Antibody Fv against an anaerobic benzoate catabolism transcriptional regulator

The target is an anaerobic benzoate catabolism transcriptional regulator from Clostridia, possibly a single domain of it. The site is largely helical, with charged and hydrophobic patches and adjoining loops.

Target sequence: MEYFEILGIIVCEMRKEKKMSRKTLAMETGYSSTQIGRLERGKIKNPAYKMIAEIENVLDINMRSEIENFANKSDDKIAGIYKN

Starting design: VH: DVQLQESGPSLVKPSQTLSLTCSVTGDSINIGYWSWIRKFPGNRLEYMGYVGSDEDKYYNPSLKSRISITRDTSKNQYYLDLNSVTTEDTATYYCANWGLDYWGQGTLVTVSA VL: DIVLTQSPATLSVTPGNSVSLSCRASQSVLPLLHWYQQKSHESPRLLIKYAKTRLSGIPSRFSGSGSGTDFTLSINSVETEDFGMYFCQQRLQELLTFGGGTKLEIK

This is the structural model for those sequences.
Amino acid sequence: MEYFEILGIIVCEMRKEKKMSRKTLAMETGYSSTQIGRLERGKIKNPAYKMIAEIENVLDINMRSEIENFANKSDDKIAGIYKN
Amino acid sequence: DVQLQESGPSLVKPSQTLSLTCSVTGDSINIGYWSWIRKFPGNRLEYMGYVGSDEDKYYNPSLKSRISITRDTSKNQYYLDLNSVTTEDTATYYCANWGLDYWGQGTLVTVSA
Amino acid sequence: DIVLTQSPATLSVTPGNSVSLSCRASQSVLPLLHWYQQKSHESPRLLIKYAKTRLSGIPSRFSGSGSGTDFTLSINSVETEDFGMYFCQQRLQELLTFGGGTKLEIK
Repeated sequence: MEYFEILGIIVCEMRKEKKMSRKTLAMETGYSSTQIGRLERGKIKNPAYKMIAEIENVLDINMRSEIENFANKSDDKIAGIYKN
Repeated sequence: DVQLQESGPSLVKPSQTLSLTCSVTGDSINIGYWSWIRKFPGNRLEYMGYVGSDEDKYYNPSLKSRISITRDTSKNQYYLDLNSVTTEDTATYYCANWGLDYWGQGTLVTVSA
Repeated sequence: DIVLTQSPATLSVTPGNSVSLSCRASQSVLPLLHWYQQKSHESPRLLIKYAKTRLSGIPSRFSGSGSGTDFTLSINSVETEDFGMYFCQQRLQELLTFGGGTKLEIK
């Protein structure tokens, strides 16, 4: 499973856990509902750091920590994305 | 304190539509995602689907032609309609939130001629 | 569909002893796996979310472990109130699926 697929799954699960629609996340992050949907389905293979950071801020989560917990491993590629 | 409560008939005849209501107190259903799950005799649990805002719905593919999940935010209720039931639809039906950490008490629905 | 296979189907234990319940997934579900307890005539009760995170109010004798395809619910020093059904449930996909359950009963 690729890291961007894991990222999408986590975004979708955490958004729904916080009772947030895709439209609301889109409005709060400044992206379209279509872009959020594509991210969640793993269709954005190189998501921009800014996109991830806005999502982290709106959902109040640490994406790196969430991915590491779900992947149950350290991943330098994922860590590089968040270390801009 | 979020509470969910199922209501509806306990006996439905084959070929009819099973209709259930989930009444929610302590939270508003106009936000979030709200689920139906059923438990068959023999302890098998099946996720049926959810309803959310913004036309965001999901139905189990095995039920997709027969299932409808809707909501009425003014009553803080959401509903299950399952068409064309057979005896294989006999189960205890639960409503729950997306996280499945809040469940109703469950209602047994028997499909029998 | 992601299939969750729980074993054993029935586990008989004397109160005070420790047990482990197994859940195996047909594909990796990451740690997106929850554990539930269901006693007779009650609705399911969430015990452990995301493989390892015990919910508030759940006794510390319950713990979860594993990731990917192999998951374990451990109960140290089983108490009489712990008898009942236990289910695992995956959240990798919108089609949430449950394991067939393990019945924990008094020996």

Numbering is sequential along each chain, and binder residues are labelled VH or VL. All structures and binding outcomes here are computed, not measured in the lab. Each round modifies the working design, the best so far, and is compared with it.

Round 1. VL Leu92→Trp replaces a CDR-L3 leucine that packs against target Met1 and Ile9. The substitution hurts predicted binding severely and is dropped. The model cannot place the variant reliably, perhaps because the indole is too large for this hydrophobic patch.

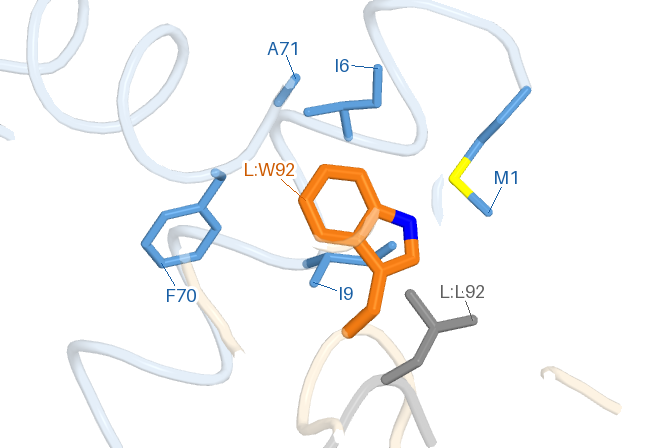
VL Leu92→Trp near target Met1 and Ile9, with the old side chain gray, the new one orange and target residues blue. Each close-up shows one of several predicted models, with close polar atoms joined by dashes; the text follows the consensus of the predictions, so the two can differ.

Round 2. VH Ser28→Phe changes a CDR-H1 residue with no stable contact, and VL Pro31→Leu changes a CDR-L1 residue resting on target Phe70. The model expects binding to hold, and neither is kept. VH Phe28 makes no lasting contact either. VL Leu31 packs along target Asn69, Phe70 and Ala71 and forms a backbone hydrogen bond with Phe70, with no net benefit for the pair.

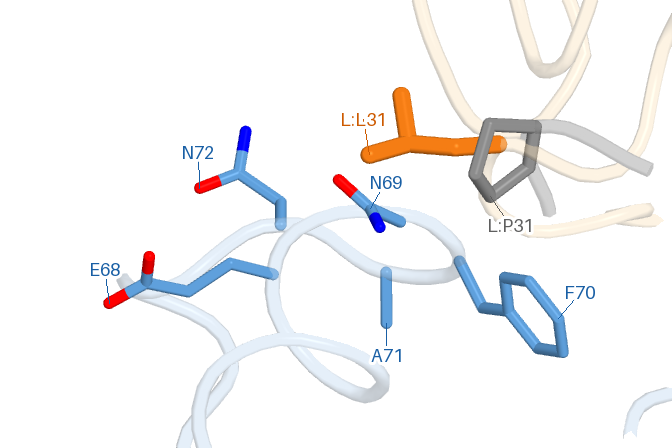
VL Pro31→Leu beside target Asn69, Phe70 and Ala71.

Round 3. VH Gly32→Asn adds a side chain where CDR-H1 hydrogen-bonds, backbone to backbone, with target Lys19. It appears highly detrimental to predicted binding and is discarded. No dependable pose emerges; the close approach may need glycine's small size or flexibility.

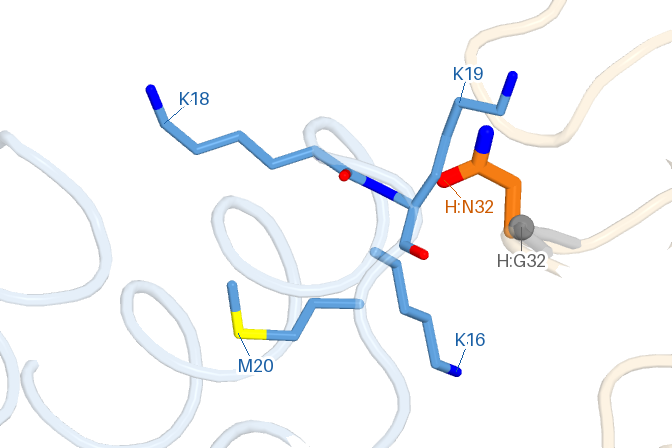
VH Gly32→Asn near target Lys19, overlaid on the earlier pose.

Round 4. VH Asp54→Phe replaces a CDR-H2 residue that hydrogen-bonds to target Ser21 and lies against Lys23, while VL Leu32→Val shortens a side chain touching target Phe70. If both are made, predicted binding is much poorer, so neither stays. The pose is uncertain, and either a lost polar contact or looser packing could be responsible.

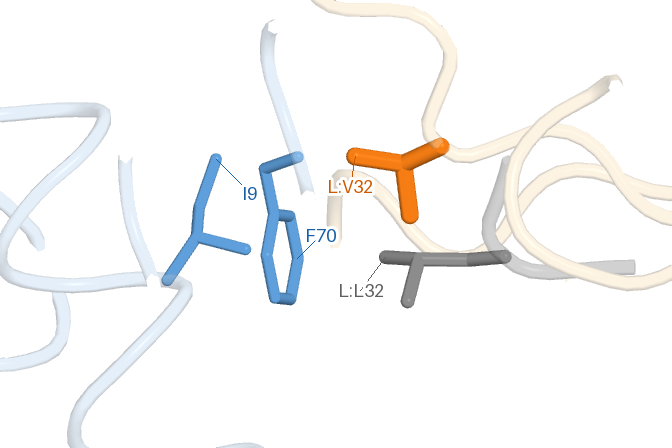
VL Leu32→Val with target Ile9 and Phe70.

Round 5. VL Arg91→Lys alters the CDR-L3 salt bridge partner of target Glu13. Modelled affinity is preserved, and arginine remains. The lysine bridges to both target Glu13 and Glu17, suggesting that either positive side chain can serve this acidic patch.

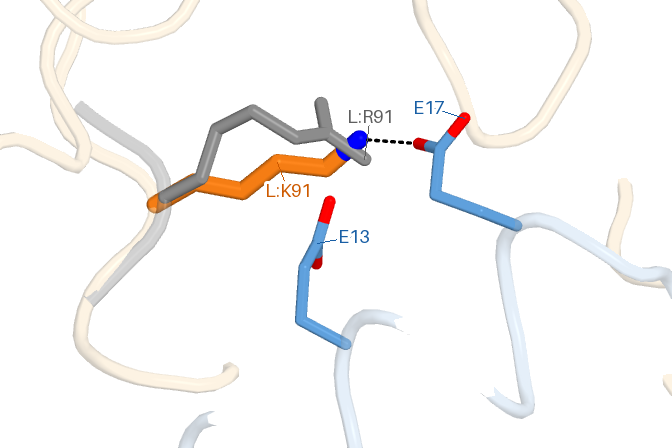
VL Arg91→Lys with target Glu13 and Glu17.

Round 6. VH Gly99→Trp enlarges a CDR-H3 residue that only grazes target Glu17. This hurts predicted binding badly and is dropped. The model finds no convincing complex, plausibly because there is no room for a large ring.

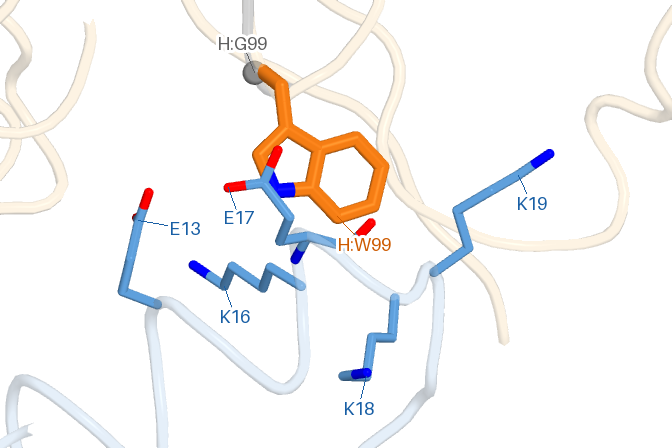
VH Gly99→Trp near target Lys16 and Glu17, overlaid on the earlier pose.

Round 7. VH Tyr33→Ile replaces a CDR-H1 tyrosine that hydrogen-bonds to target Arg15 and packs against Lys16. The model expects binding to fall sharply, and tyrosine stays. The variant has no reliable pose. Isoleucine lacks both ring and hydroxyl, and either loss could matter.

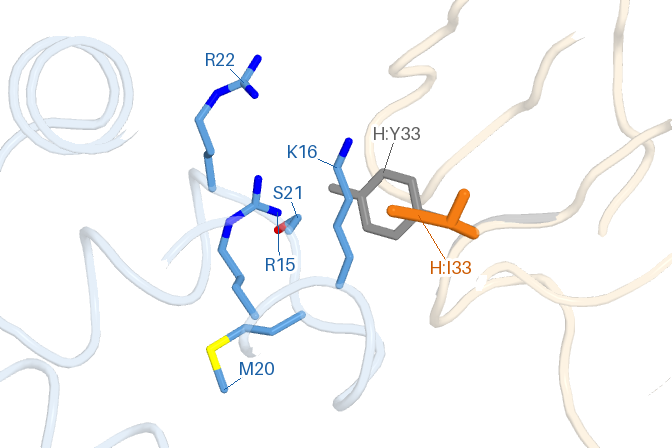
VH Tyr33→Ile near target Arg15 and Lys16, overlaid on the earlier pose.

Round 8. VL Pro31→Lys puts a charge in place of the proline on target Phe70. It appears very detrimental in the prediction and is set aside. With no trustworthy pose the cause is unclear, though a charged group may suit this hydrophobic contact poorly.

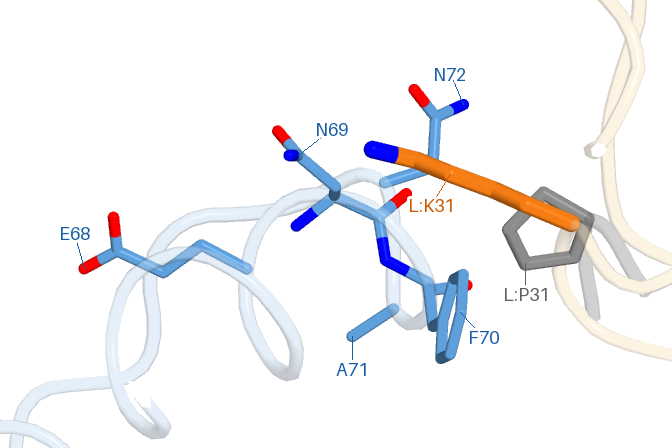
VL Pro31→Lys near target Asn69 and Phe70, overlaid on the earlier pose.

Round 9. VH Gly32→Glu places an acid at the backbone contact with target Lys19. If it is made, binding is predicted to be far poorer, so glycine is retained. As with asparagine, the pose is unresolved, which suggests that charge complementarity cannot make up for losing glycine.

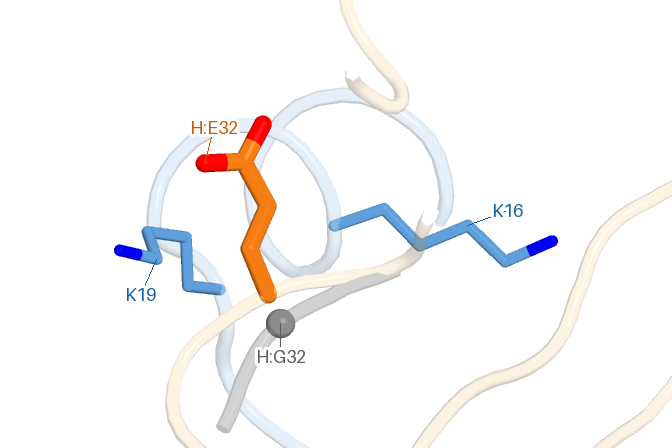
VH Gly32→Glu near target Lys16 and Lys19, overlaid on the earlier pose.

Round 10. VL Glu94→Asp shortens the CDR-L3 acid paired with target Lys16. Predicted affinity climbs, and the variant becomes the working design. The salt bridge persists, and VL Leu30 gains packing on target Ile9. The shorter, less flexible side chain may let VL sit more snugly.

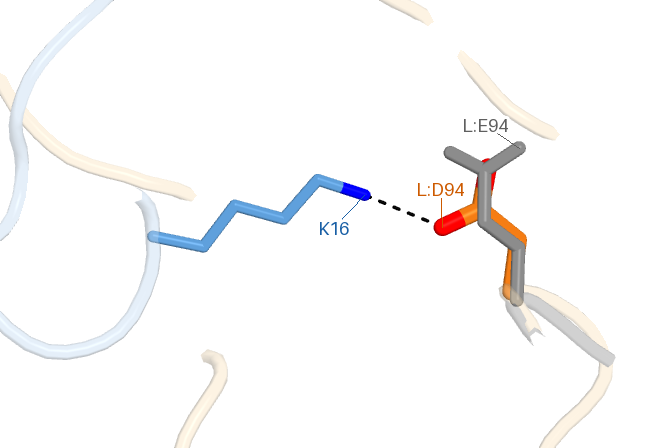
VL Glu94→Asp with target Lys16.

Round 11. VH Tyr33→Phe removes the hydroxyl from the residue contacting target Arg15 and Lys16. This greatly hurts predicted binding and is not kept. The ring packs on target Lys16 and Met20, but the Arg15 hydrogen bond is gone and the pose shifts. That bond may help position this version of the binder.

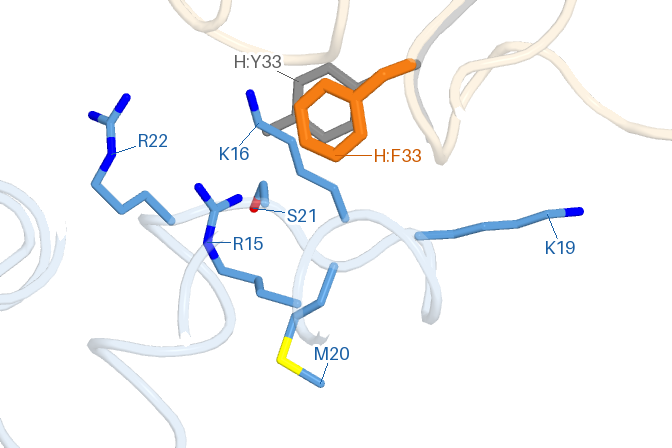
VH Tyr33→Phe among target Arg15, Lys16 and Met20.

Round 12. VL Arg91→Ser replaces the salt bridge partner of target Glu13, and VL Leu92→Phe enlarges the residue on target Ile9. The model expects binding to fall steeply, and both are dropped. The serine offers Glu13 only a hydrogen bond, while the phenylalanine packs on Met1 and Ile9. Lost charge, added bulk or both could be the cause.

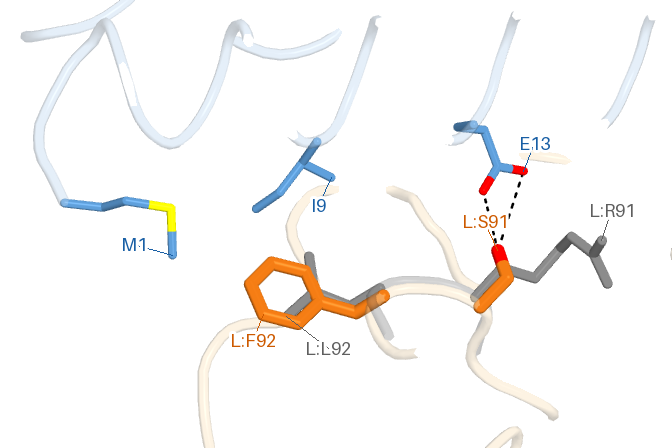
VL Arg91→Ser and VL Leu92→Phe with target Met1, Ile9 and Glu13.

Round 13. VL Pro31→Ile swaps the proline on target Phe70 for a branched hydrophobic residue. It appears beneficial to predicted binding and joins the working design. The isoleucine packs on target Asn69 and Phe70, and framework VL Ser67 reaches target Asn72. Replacing proline also frees a backbone NH, and a backbone hydrogen bond to Phe70 appears. Leucine made that bond too, with no gain in its paired round, so side-chain shape may matter as well.

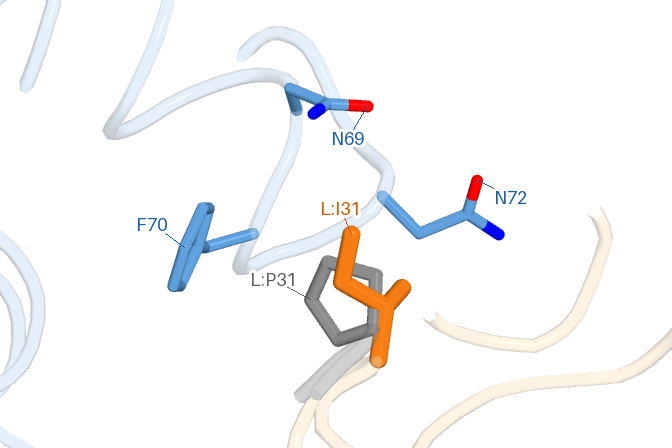
VL Pro31→Ile with target Asn69, Phe70 and Asn72.

Round 14. VL Ile31→Arg replaces the isoleucine lying against target Asn69 and Phe70. If it is made, the model rates binding poorer, so isoleucine stays. Arginine keeps those contacts and adds a hydrogen bond to the Asn69 backbone, while VH Trp98 loses packing on target Glu13. Together with the lysine result, this suggests that a long, positive side chain fits less well here.

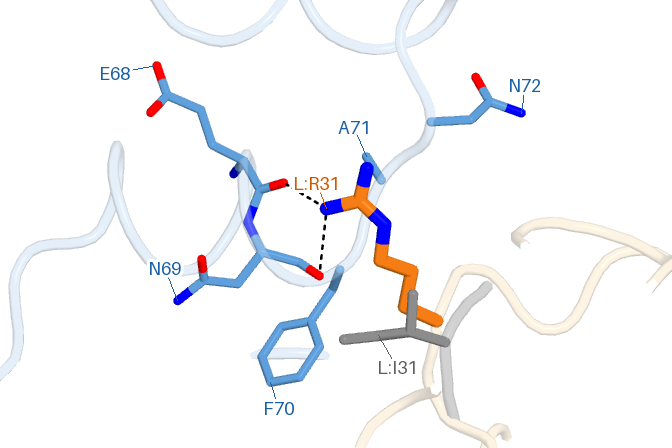
VL Ile31→Arg beside target Asn69 and Phe70.

Round 15. VH Asp56→Glu lengthens the CDR-H2 acid paired with target Arg22, and VL Gln93→Gly removes a CDR-L3 side chain with no steady contact. Computed affinity climbs, and both enter the working design. VH Glu56 now forms its salt bridge with target Arg15, packs on Ser21 and Arg22, and hydrogen-bonds to the Arg22 backbone. VL Gly93 stays out of steady contact, and VL Leu30 leaves target Phe70. The acid's longer reach is a plausible explanation, but the glycine could contribute through loop flexibility.

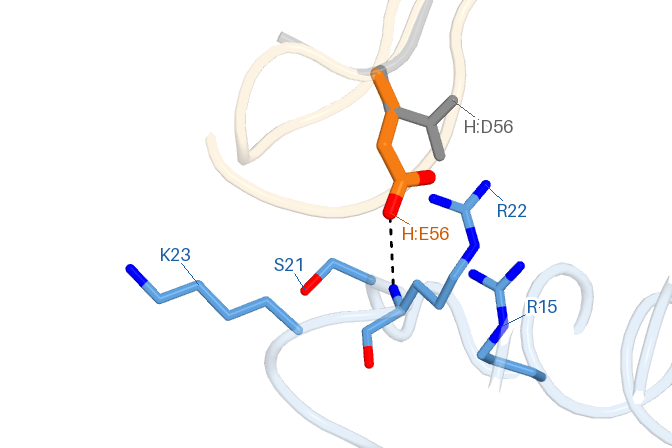
VH Asp56→Glu with target Arg15, Ser21 and Arg22.

Round 16. VL Tyr50→Arg replaces a CDR-L2 tyrosine that packs on and hydrogen-bonds to target Glu13. This neither helps nor hurts predicted binding, and tyrosine remains. The arginine bridges to target Glu13 and Glu17, and VL Lys49 also pairs with Glu17, but VL Arg91 loses its Glu13 bridge. The positive groups seem to compete for the same acids.

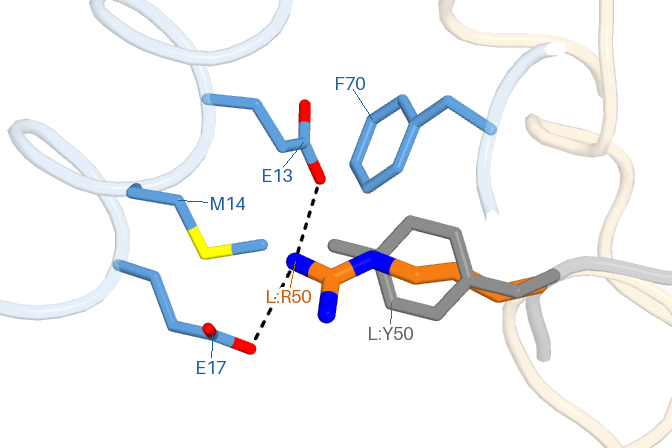
VL Tyr50→Arg with target Glu13 and Glu17.

Round 17. VH Gly32→Glu is tried on the current working design, where the glycine only brushes target Lys19. The model expects binding to fall a long way, and the substitution is dropped. The glutamate does form a salt bridge with Lys19, but VH Ile31 loses packing on Lys19, VH Asp54 on target Ser21, and VL Ser67 on target Asn72. Although contacts form elsewhere, making room for the side chain seems to unsettle the fit.

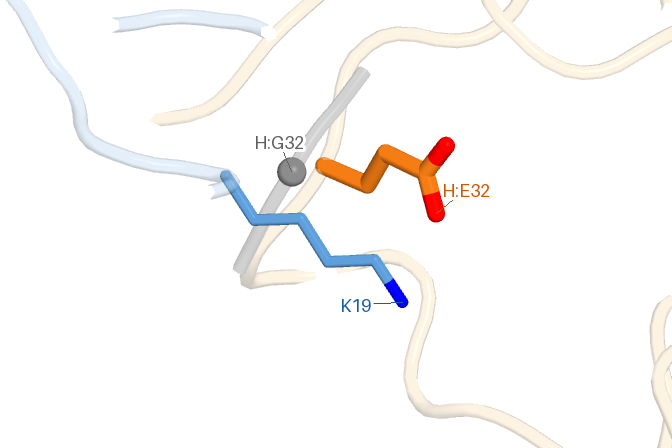
VH Gly32→Glu with target Lys19.

Round 18. VH Tyr33→Phe is also repeated, with the tyrosine still contacting target Arg15 and Lys16. This time it appears inconsequential for predicted binding, and it is not adopted. The ring packs on target Lys16, Lys19 and Met20. VH Glu56, absent in round 11, can engage Arg15 and may make the hydroxyl dispensable, although the designs differ elsewhere too.

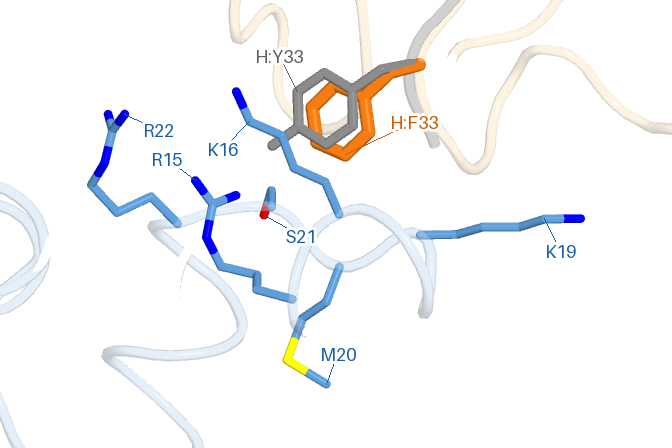
VH Tyr33→Phe among target Arg15, Lys16, Lys19 and Met20.

The best design overall comes from round 15 and carries VH Asp56→Glu, VL Pro31→Ile, VL Gln93→Gly and VL Glu94→Asp. Its interface is modelled with confidence, and it is predicted to bind far better than the starting design.

Final design: VH: DVQLQESGPSLVKPSQTLSLTCSVTGDSINIGYWSWIRKFPGNRLEYMGYVGSDEEKYYNPSLKSRISITRDTSKNQYYLDLNSVTTEDTATYYCANWGLDYWGQGTLVTVSA VL: DIVLTQSPATLSVTPGNSVSLSCRASQSVLILLHWYQQKSHESPRLLIKYAKTRLSGIPSRFSGSGSGTDFTLSINSVETEDFGMYFCQQRLGDLLTFGGGTKLEIK

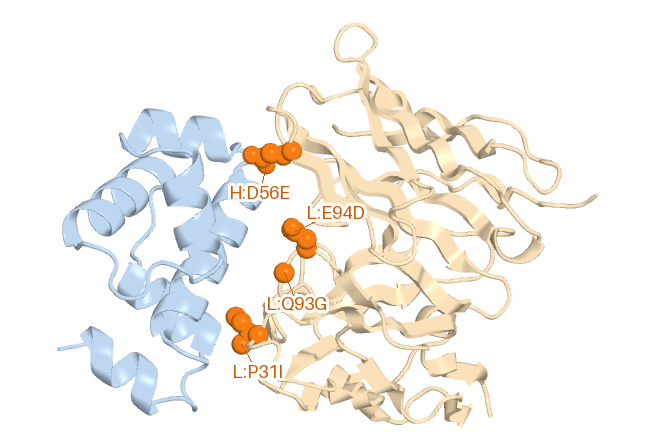
The final complex, with the target pale blue, the binder pale orange and side chains that differ from the start as orange spheres.

The predictions favor acids facing the target's basic residues: aspartate at VL 94 for Lys16, and glutamate at VH 56 for Arg15 and Arg22, the latter tested only alongside VL Gly93. Target Glu13 is suited by arginine or lysine at VL 91, while another positive charge at VL 50 adds nothing. VH 33 does best with an aromatic ring against target Lys16, and tyrosine is the safer choice. VH Asp27, VH Tyr50 and VH Trp98 also contact target Lys19 or Lys16, but are untested.

On the hydrophobic side, the predictions favor isoleucine at VL 31 against target Phe70 and leucine at VL 92 against target Met1 and Ile9. They argue against positive charge at VL 31, tryptophan at VL 92 or VH 99, and replacing VH Gly32, even with a residue that makes a new salt bridge.